# Nanobody substitutions against a CopG domain protein

The target is an archaeal ribbon-helix-helix CopG domain-containing protein.

Target sequence: MVEKLVTISARVKKSQAEEIEKLAYKLGVDKSAVVRELLAIGLKRKKLEEALNLVRERKVTIWKAAEIAGVSYRELLEMLKAYNTPFPLSKEELKVELEEILSS

Starting nanobody, numbered sequentially like the target: QVQLVESGGALVQPGGSLRLSCAASGFLLFILAMRWYRQAPGKEREWVAGMFINTGSTSYEDSVKGRFTISRDDARNTVYLQMNSLKPEDTAVYYCNVYLSGDYWGQGTQVTVSS

Computed backbone of the complex, before any changes:
């Protein structure tokens, strides 16, 4: 179902407003659609960064971190690669990851 | 780095239908939009349709509105362009585009509408 839209208000820098205008023009859409998409990307990035921190601190498996972030396991692995993050697993941790994948 | 592969271009008669596919691979996590452009012989490349990846909002150039439909297969990172009621002026090379921090383009697929 379509999620209810609500209004939030914020003043932005002139340069940001100009970039949003350019992007709206380039993409052939109104500014509100651009703003909504950028907010969605920003919130997704924030959730992914939180999940990455949990993985780096070894508080959760990568599978669990993806669940917390609300993204697919594949998306989180792409994020790890994009940030040049070393693969954070020992052999034992890898076993745990594989068991979670197999039991999911 | 993003890679795009278009397919589905063909020769069709006026009034016919065709579905183009654009398969995206590589780092796709923060893509803003996937779009279709076309370039007819002797003309500049022009925007045809677009879809915001996260909200799903779609938009169309006026001359194709009601005839073309952009859609997405979330499971495969594939975007489609369903083209109905094709006209000779729709003849062009169709390009898939991804907008991220800049533009990424596919190689294009030829659509020819000829009686």
């Amino acid at each position: 179902m379509v999620e209810k839209l609500v209004t939030i208000s914020a003043r932005v820098k002139k340069s940001q407003a100009e970039e949003i205008e350019k992007l709206a023009y380039k993409l052939g859409v109104d500014k509100s659609a651009v703003v909504r998409e950028l907010l969605a990307i920003g919130l997704k990035r924030k959730k992914l960064e939180e999940a990455l921190n949990l993985v780096r601190e070894r508080k959760v498996t990568i599978w669990k971190a993806a669940e917390i972030a609300g993204v697919s396991y594949r998306e989180l692995l792409e994020m790890l690669k994009a940030y040049n993050t070393p693969f954070p697993l020992s052999k034992e941790e890898l076993k745990v990851e594989l068991e979670e994948i197999l039991s999911s | 780095q993003v890679q795009l592969v278009e397919s589905g271009g063909a020769l069709v008669q006026p009034g016919g239908s065709l579905r183009l596919s654009c398969a995206a691979s590589g780092f796709l996590l923060f893509i803003l939009a996937m779009r279709w452009y076309r370039q007819a012989p002797g003309k500049e490349r022009e925007w045809v349709a677009g879809m915001f990846i996260n909200t799903g909002s779609t938009s169309y150039e006026d001359s194709v509105k009601g005839r073309f439909t952009i859609s997405r297969d979330d499971a495969r990172n594939t975007v489609y362009l369903q083209m109905n009621s094709l006209k000779p002026e729709d003849t062009a090379v169709y390009y898939c585009n991804v907008y991220l921090s800049g533009d990424y383009w596919g190689q294009g697929t030829q659509v020819t509408v000829s009686s």

All structures and binding changes here are computed predictions, not laboratory measurements.

## L29Y/N54Y

Binder L29 (CDR1) and N54 (CDR2) both become tyrosine. Their original contacts are unknown, since the starting design has no reliable modelled position on the target. Is a colleague right to expect poorer binding?

Prediction: Yes, this variant binds more poorly. Its placement is also uncertain, so contacts offer no explanation.

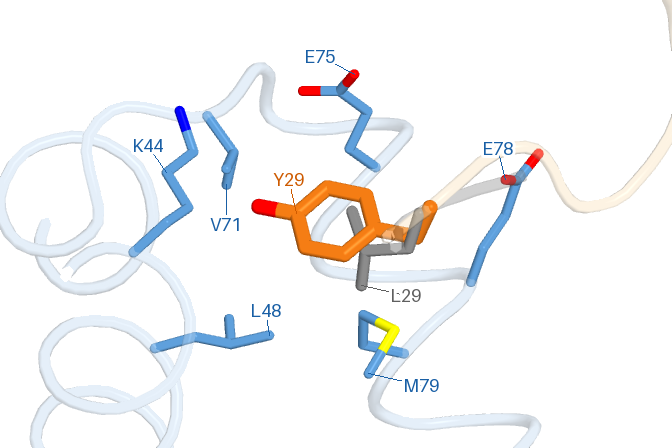
L29Y near target K44, E75 and M79, with the old side chain gray, the new one orange and target residues blue. Dashes in these pictures mark polar contacts in a single prediction; the text goes by what most predictions agree on, which may be fewer bonds.

## F52H/T55Q

Two CDR2 substitutions give the starting binder a more polar ring and a longer polar side chain. True or false: predicted binding changes very little.

Prediction: False; it deteriorates. No dependable binding arrangement emerges.

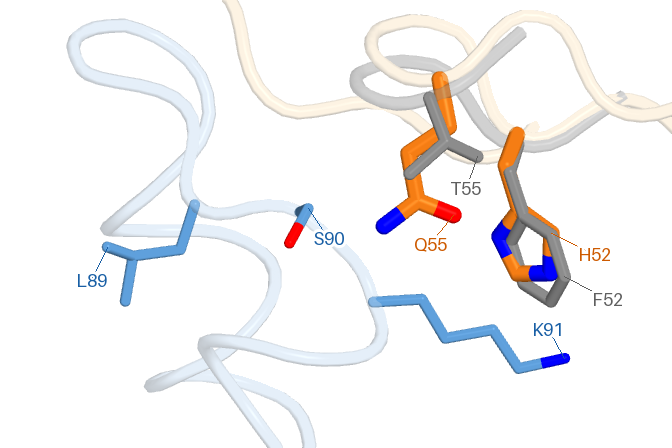
F52H/T55Q near target L89, S90 and K91, with the old binder laid onto the new pose.

## N54G/Y99F

The binder loses its side chain at 54 and a hydroxyl at 99, in CDR3. Any predicted binding penalty?

Prediction: Yes, a penalty. The complex remains uncertain, and the cost cannot be assigned to either substitution.

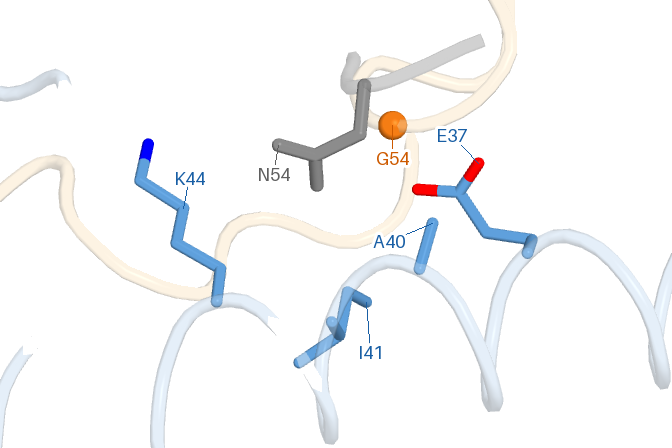
N54G near target E37, A40, I41 and K44.

## T55Y/Y99S

The binder gains an aromatic ring in CDR2 and gives one up in CDR3. Is this variant expected to bind better than the starting design?

Prediction: No, it is a poorer binder, again without trustworthy contacts to interpret.

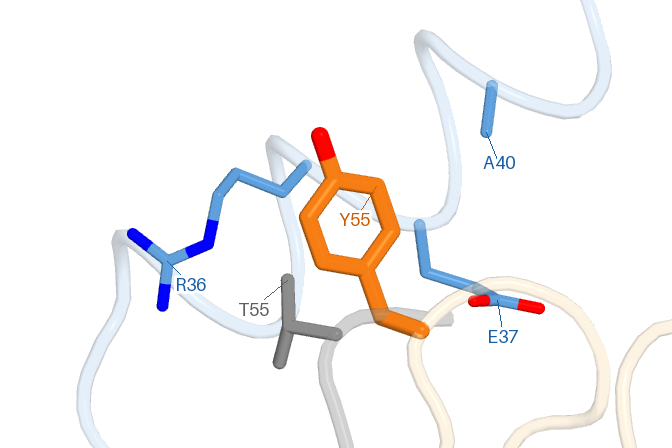
T55Y near target R36, E37 and A40.

## G26D/L32K

The binder's CDR1 acquires two charges, replacing a flexible glycine and a hydrophobic leucine. For predicted binding, is this an upgrade or a downgrade?

Prediction: A downgrade. Charges are costly to bury, but with the docking unresolved, that explanation is only a guess.

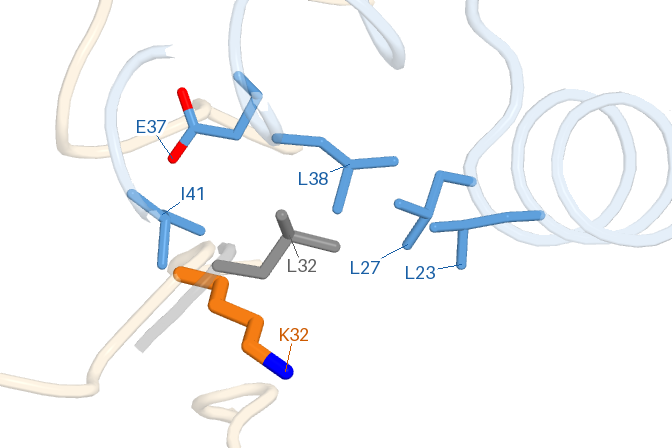
L32K near target L27, E37, L38 and I41.

## L32P/N54G

Proline restricts the binder's backbone in CDR1, while glycine loosens it in CDR2. A colleague expects weaker binding than the starting design's. Is that so?

Prediction: Yes, binding is weaker. The variant finds no convincing fit, and the starting design remains the best so far.

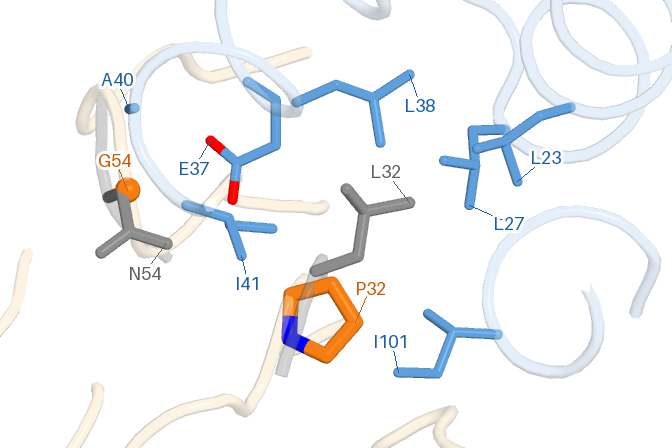
L32P/N54G near target L27, E37, L38 and I41.

## F52L

Binder F52 in CDR2, whose contacts are unknown, trades its ring for a smaller, branched hydrophobic side chain. True or false: this makes little difference to predicted binding.

Prediction: False; binding improves. The nanobody now has a credible placement, with L52 against target V29, A33 and E37. Leucine probably fits this small patch, where a loop meets a helix, better than a rigid ring does. F52L is carried forward.

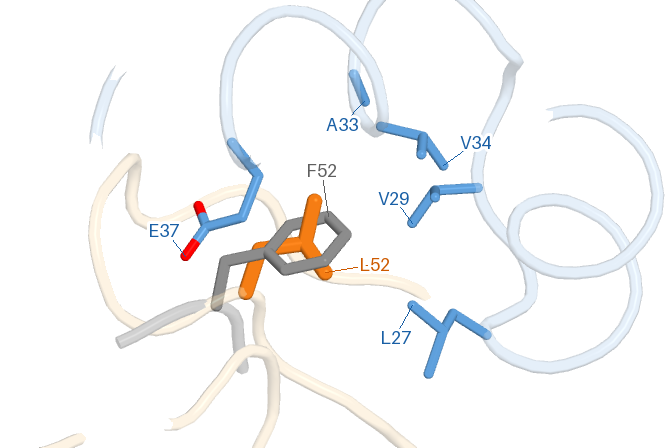
F52L near target L27, V29, A33 and E37.

## S57L/Y99P

Binder S57 in CDR2 only grazes target A33 and R36, while Y99 rests on target L23, K26 and L27. Does replacing them with leucine and proline carry a predicted penalty?

Prediction: None, and no bonus either. L57 reaches target V29, while P99 retains only target L27. A gain may offset a loss, or neither may matter much. Neither substitution is kept.

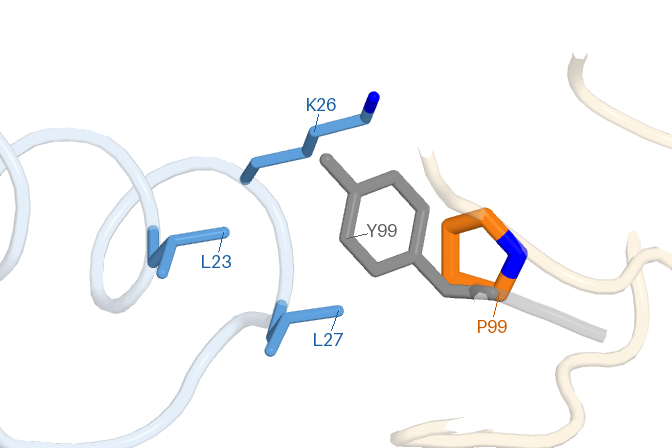
Y99P near target L23, K26 and L27.

## L52Y

Binder L52, nestled against target V29, A33 and E37, becomes tyrosine. Is this version predicted to bind better than the best design so far?

Prediction: No, it is far poorer, and the model no longer places it reliably. Like the original phenylalanine, tyrosine probably brings too much rigid bulk for this patch. L52 stays.

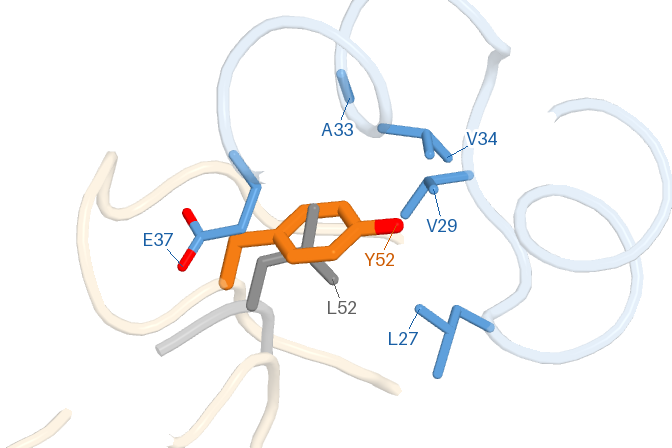
L52Y near target V29, A33 and E37.

## L52W/T55I

Binder L52 touches target V29, A33 and E37. Binder T55 lies against target R36 and E37, hydrogen bonding to E37 through both backbone and side chain. Are tryptophan and isoleucine here a predicted upgrade or downgrade?

Prediction: A large downgrade, with no well-defined complex. Tryptophan plausibly crowds the patch, and isoleucine lacks threonine's hydrogen-bonding hydroxyl. Their separate costs are unknown.

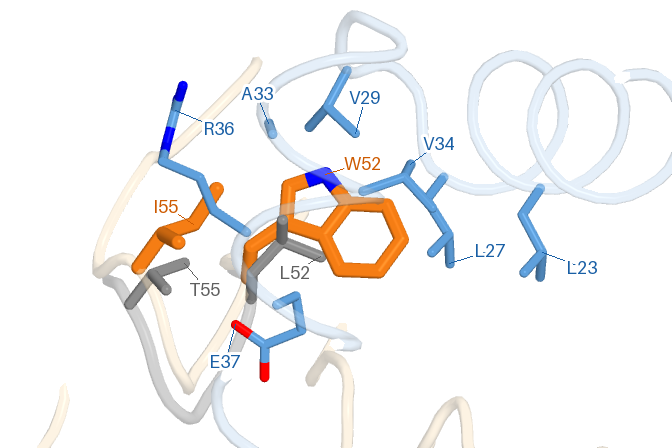
L52W/T55I near target V29, A33, R36 and E37, with the variant laid onto the earlier design's pose.

## L29K/R35E

Binder L29 contacts target E75 and M79. Binder R35, in CDR1, leans on target L27 and hydrogen bonds to the backbone of target K26, close to that lysine's positive charge. Is a colleague right to expect lysine and glutamate to weaken binding?

Prediction: Yes, binding weakens. K29 touches target V71 and M79, while E35 only brushes target K26 and L27. Binder L32 gains contact with target L27 as Y99 loses it. The new charges look complementary but form no salt bridges, so they may cost desolvation for little return. Both are dropped.

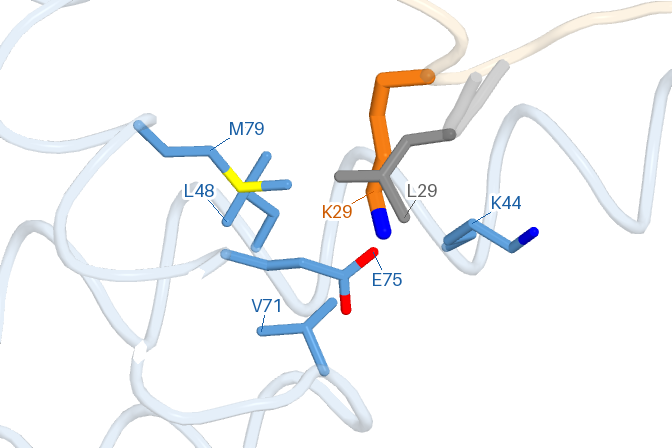
L29K near target V71, E75 and M79.

## F30K/L52Y

Binder F30 in CDR1 lies along target I41, R45 and L48, and L52 covers target V29, A33 and E37. True or false: lysine and tyrosine here leave predicted binding much the same.

Prediction: False; it deteriorates sharply and the placement becomes uncertain. L52Y does this alone, so the variant says little about F30K, although lysine seems ill suited to a partly hydrophobic surface beside an arginine.

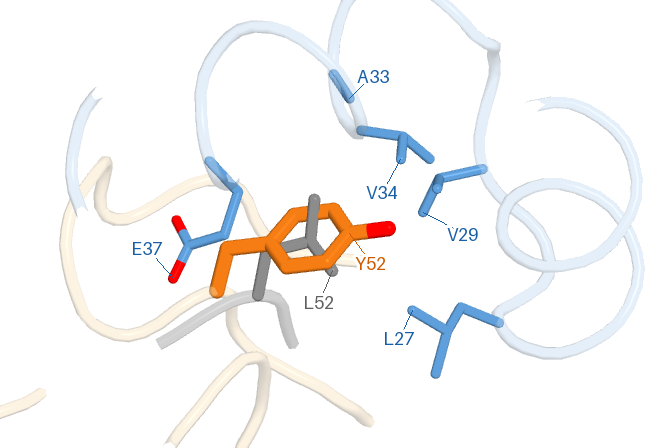
L52Y near target V29, A33 and E37.

## I31T/L32I

In CDR1, binder I31 barely reaches target E37 and I41, while L32 presses on target I41. Any predicted penalty from threonine and isoleucine at these positions?

Prediction: None; it is a bonus. T31 remains peripheral, and I32 only lightly touches target L27, E37 and I41. These contacts do not explain the gain, which might come from loop shape or less exposed hydrophobic surface. Both substitutions are carried forward.

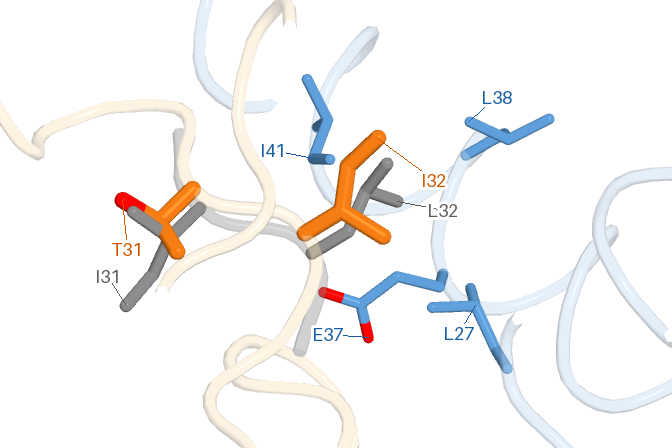
I31T/L32I near target L27, E37, L38 and I41.

## Y99F/G102S

In CDR3, binder Y99 meets target L23, K26 and L27, while G102 makes no lasting contact. Does removing a hydroxyl at 99 and adding a side chain at 102 give a better predicted binder?

Prediction: No, it is on par with the best design so far. F99 keeps target L23 and K26 but loses L27, and S102 still has no steady partner. Elsewhere, the backbone of binder A75 gains a hydrogen bond to target R74. The tyrosine hydroxyl seems dispensable, but neither substitution is adopted.

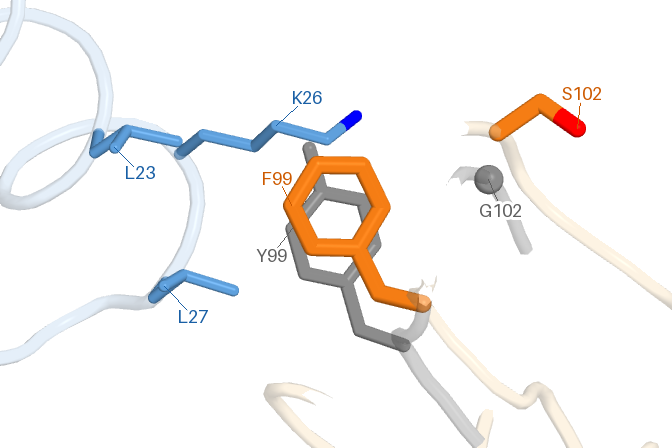
Y99F/G102S near target L23, K26 and L27.

## L29V/S57R

Binder L29 now contacts target L48, E75 and M79, and its backbone hydrogen bonds to target K44. Binder S57 skims target A33 and R36. Are valine and arginine here an upgrade or a downgrade in predicted binding?

Prediction: An upgrade. Binder V29 keeps the backbone bond and sits against target E75 and E78. R57 lies across target V29 and A33 and forms a salt bridge with target D30, despite the like charge of nearby target R36. That bridge is a plausible source of the gain, though neither substitution is tested alone. Both are kept.

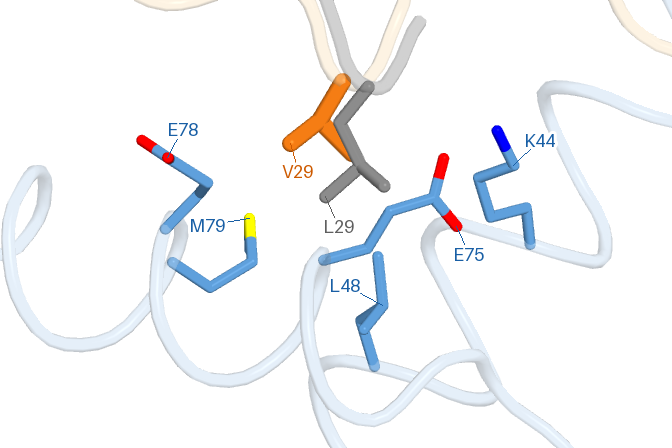
L29V near target K44, E75 and E78.

## F30P/T55I

Binder F30 spans target I41, K44, R45, L48 and M79, while T55 touches target R36 and hydrogen bonds to E37. A colleague expects proline and isoleucine to bind more poorly than the best design so far. Do you agree?

Prediction: Your colleague is right, by a wide margin, and the docking becomes unreliable. Proline removes a broad aromatic surface and constrains the loop, while isoleucine removes a hydroxyl. Either could be responsible, and both are discarded.

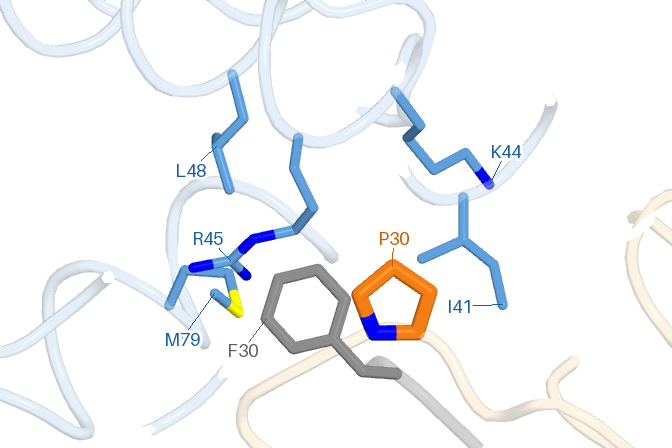
F30P near target I41, K44, R45, L48 and M79.

## F27K/I32Y

In CDR1, binder F27 rests on target E78, M79 and A82, and I32 on target I41. True or false: lysine and tyrosine here hardly change predicted binding.

Prediction: False; it deteriorates greatly. K27 only grazes target A82, while Y32 contacts target L38 and I41. Binder V29 picks up target M79 and Y99 picks up target L27, but T55 no longer packs against target E37. Losing the phenylalanine's hydrophobic cover is a likely cost, and Y32 may also displace its neighbours. Neither is kept.

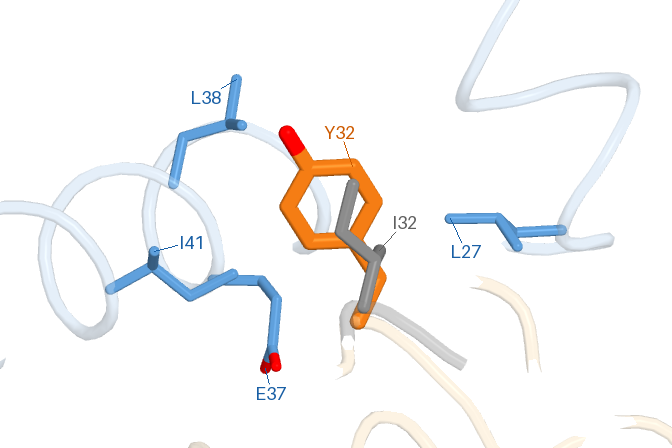
I32Y near target L27, E37, L38 and I41.

## R35Q/N54Q

Binder R35 touches target L27 and hydrogen bonds to the backbone of target K26, near its like charge. Binder N54 hydrogen bonds to target E37 and K44. Any predicted penalty from making both glutamine?

Prediction: None; binding improves. Q35 has only faint contact with target K26 and L27. Q54 keeps a backbone bond to target E37 and the bond to K44, loses the side-chain bond to E37, and reaches target I41. Binder W47 gains contact with target G28, while T55 loses packing against E37. Relief of charge repulsion may help, as may the longer reach at 54; since R35E appears in a weaker pair, removing the arginine does not guarantee a gain. Both substitutions are retained.

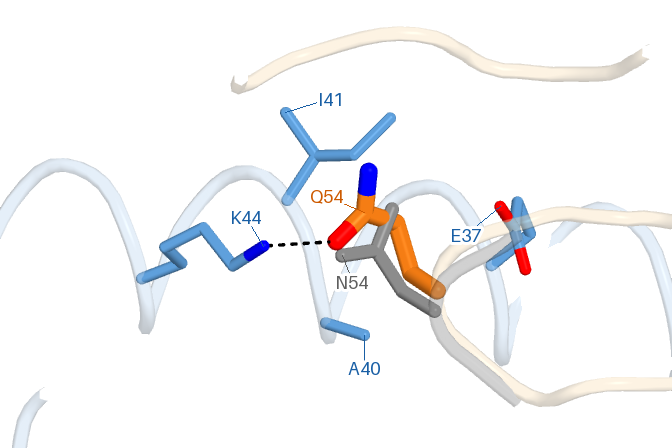
N54Q near target E37, A40, I41 and K44.

## What this target wants

The best design overall carries L29V/I31T/L32I/R35Q/F52L/N54Q/S57R. It is predicted to bind far better than the start, with a confidently modelled interface.

Final nanobody: QVQLVESGGALVQPGGSLRLSCAASGFLVFTIAMQWYRQAPGKEREWVAGMLIQTGRTSYEDSVKGRFTISRDDARNTVYLQMNSLKPEDTAVYYCNVYLSGDYWGQGTQVTVSS

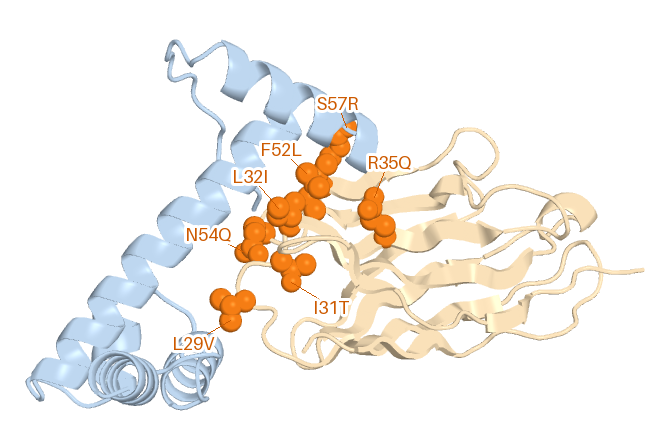
The whole final complex, with the target pale blue, the binder pale orange and side chains that differ from the start as orange spheres.

The predictions favor leucine at binder position 52, against target L27, V29, A33 and E37, and argue against aromatic rings there. This is the firmest lesson, because it rests on single substitutions; the rest comes from paired changes and modelled contacts.

Elsewhere in CDR2, they favor hydrogen bonding to target E37 through the backbone of binder positions 53 to 55 and the T55 hydroxyl. Glutamine at 54 reaches target K44, and arginine at 57 pairs with target D30.

In CDR1, they favor hydrophobic cover for the target's helices: F27 on target M79 and A82, F30 across target I41, L48 and M79, and compact aliphatic residues at 29 and 32. Neutral glutamine suits binder position 35, beside target K26.

Binder Y99 and D103 contact that same lysine, the latter through a salt bridge, though position 99 appears tolerant. The framework adds contacts with target G28, L27 and R74.

The predictions discourage lysine or proline at the hydrophobic CDR1 positions, tyrosine at 29 or 32, and loss of T55, although each of these changes is seen only alongside another substitution.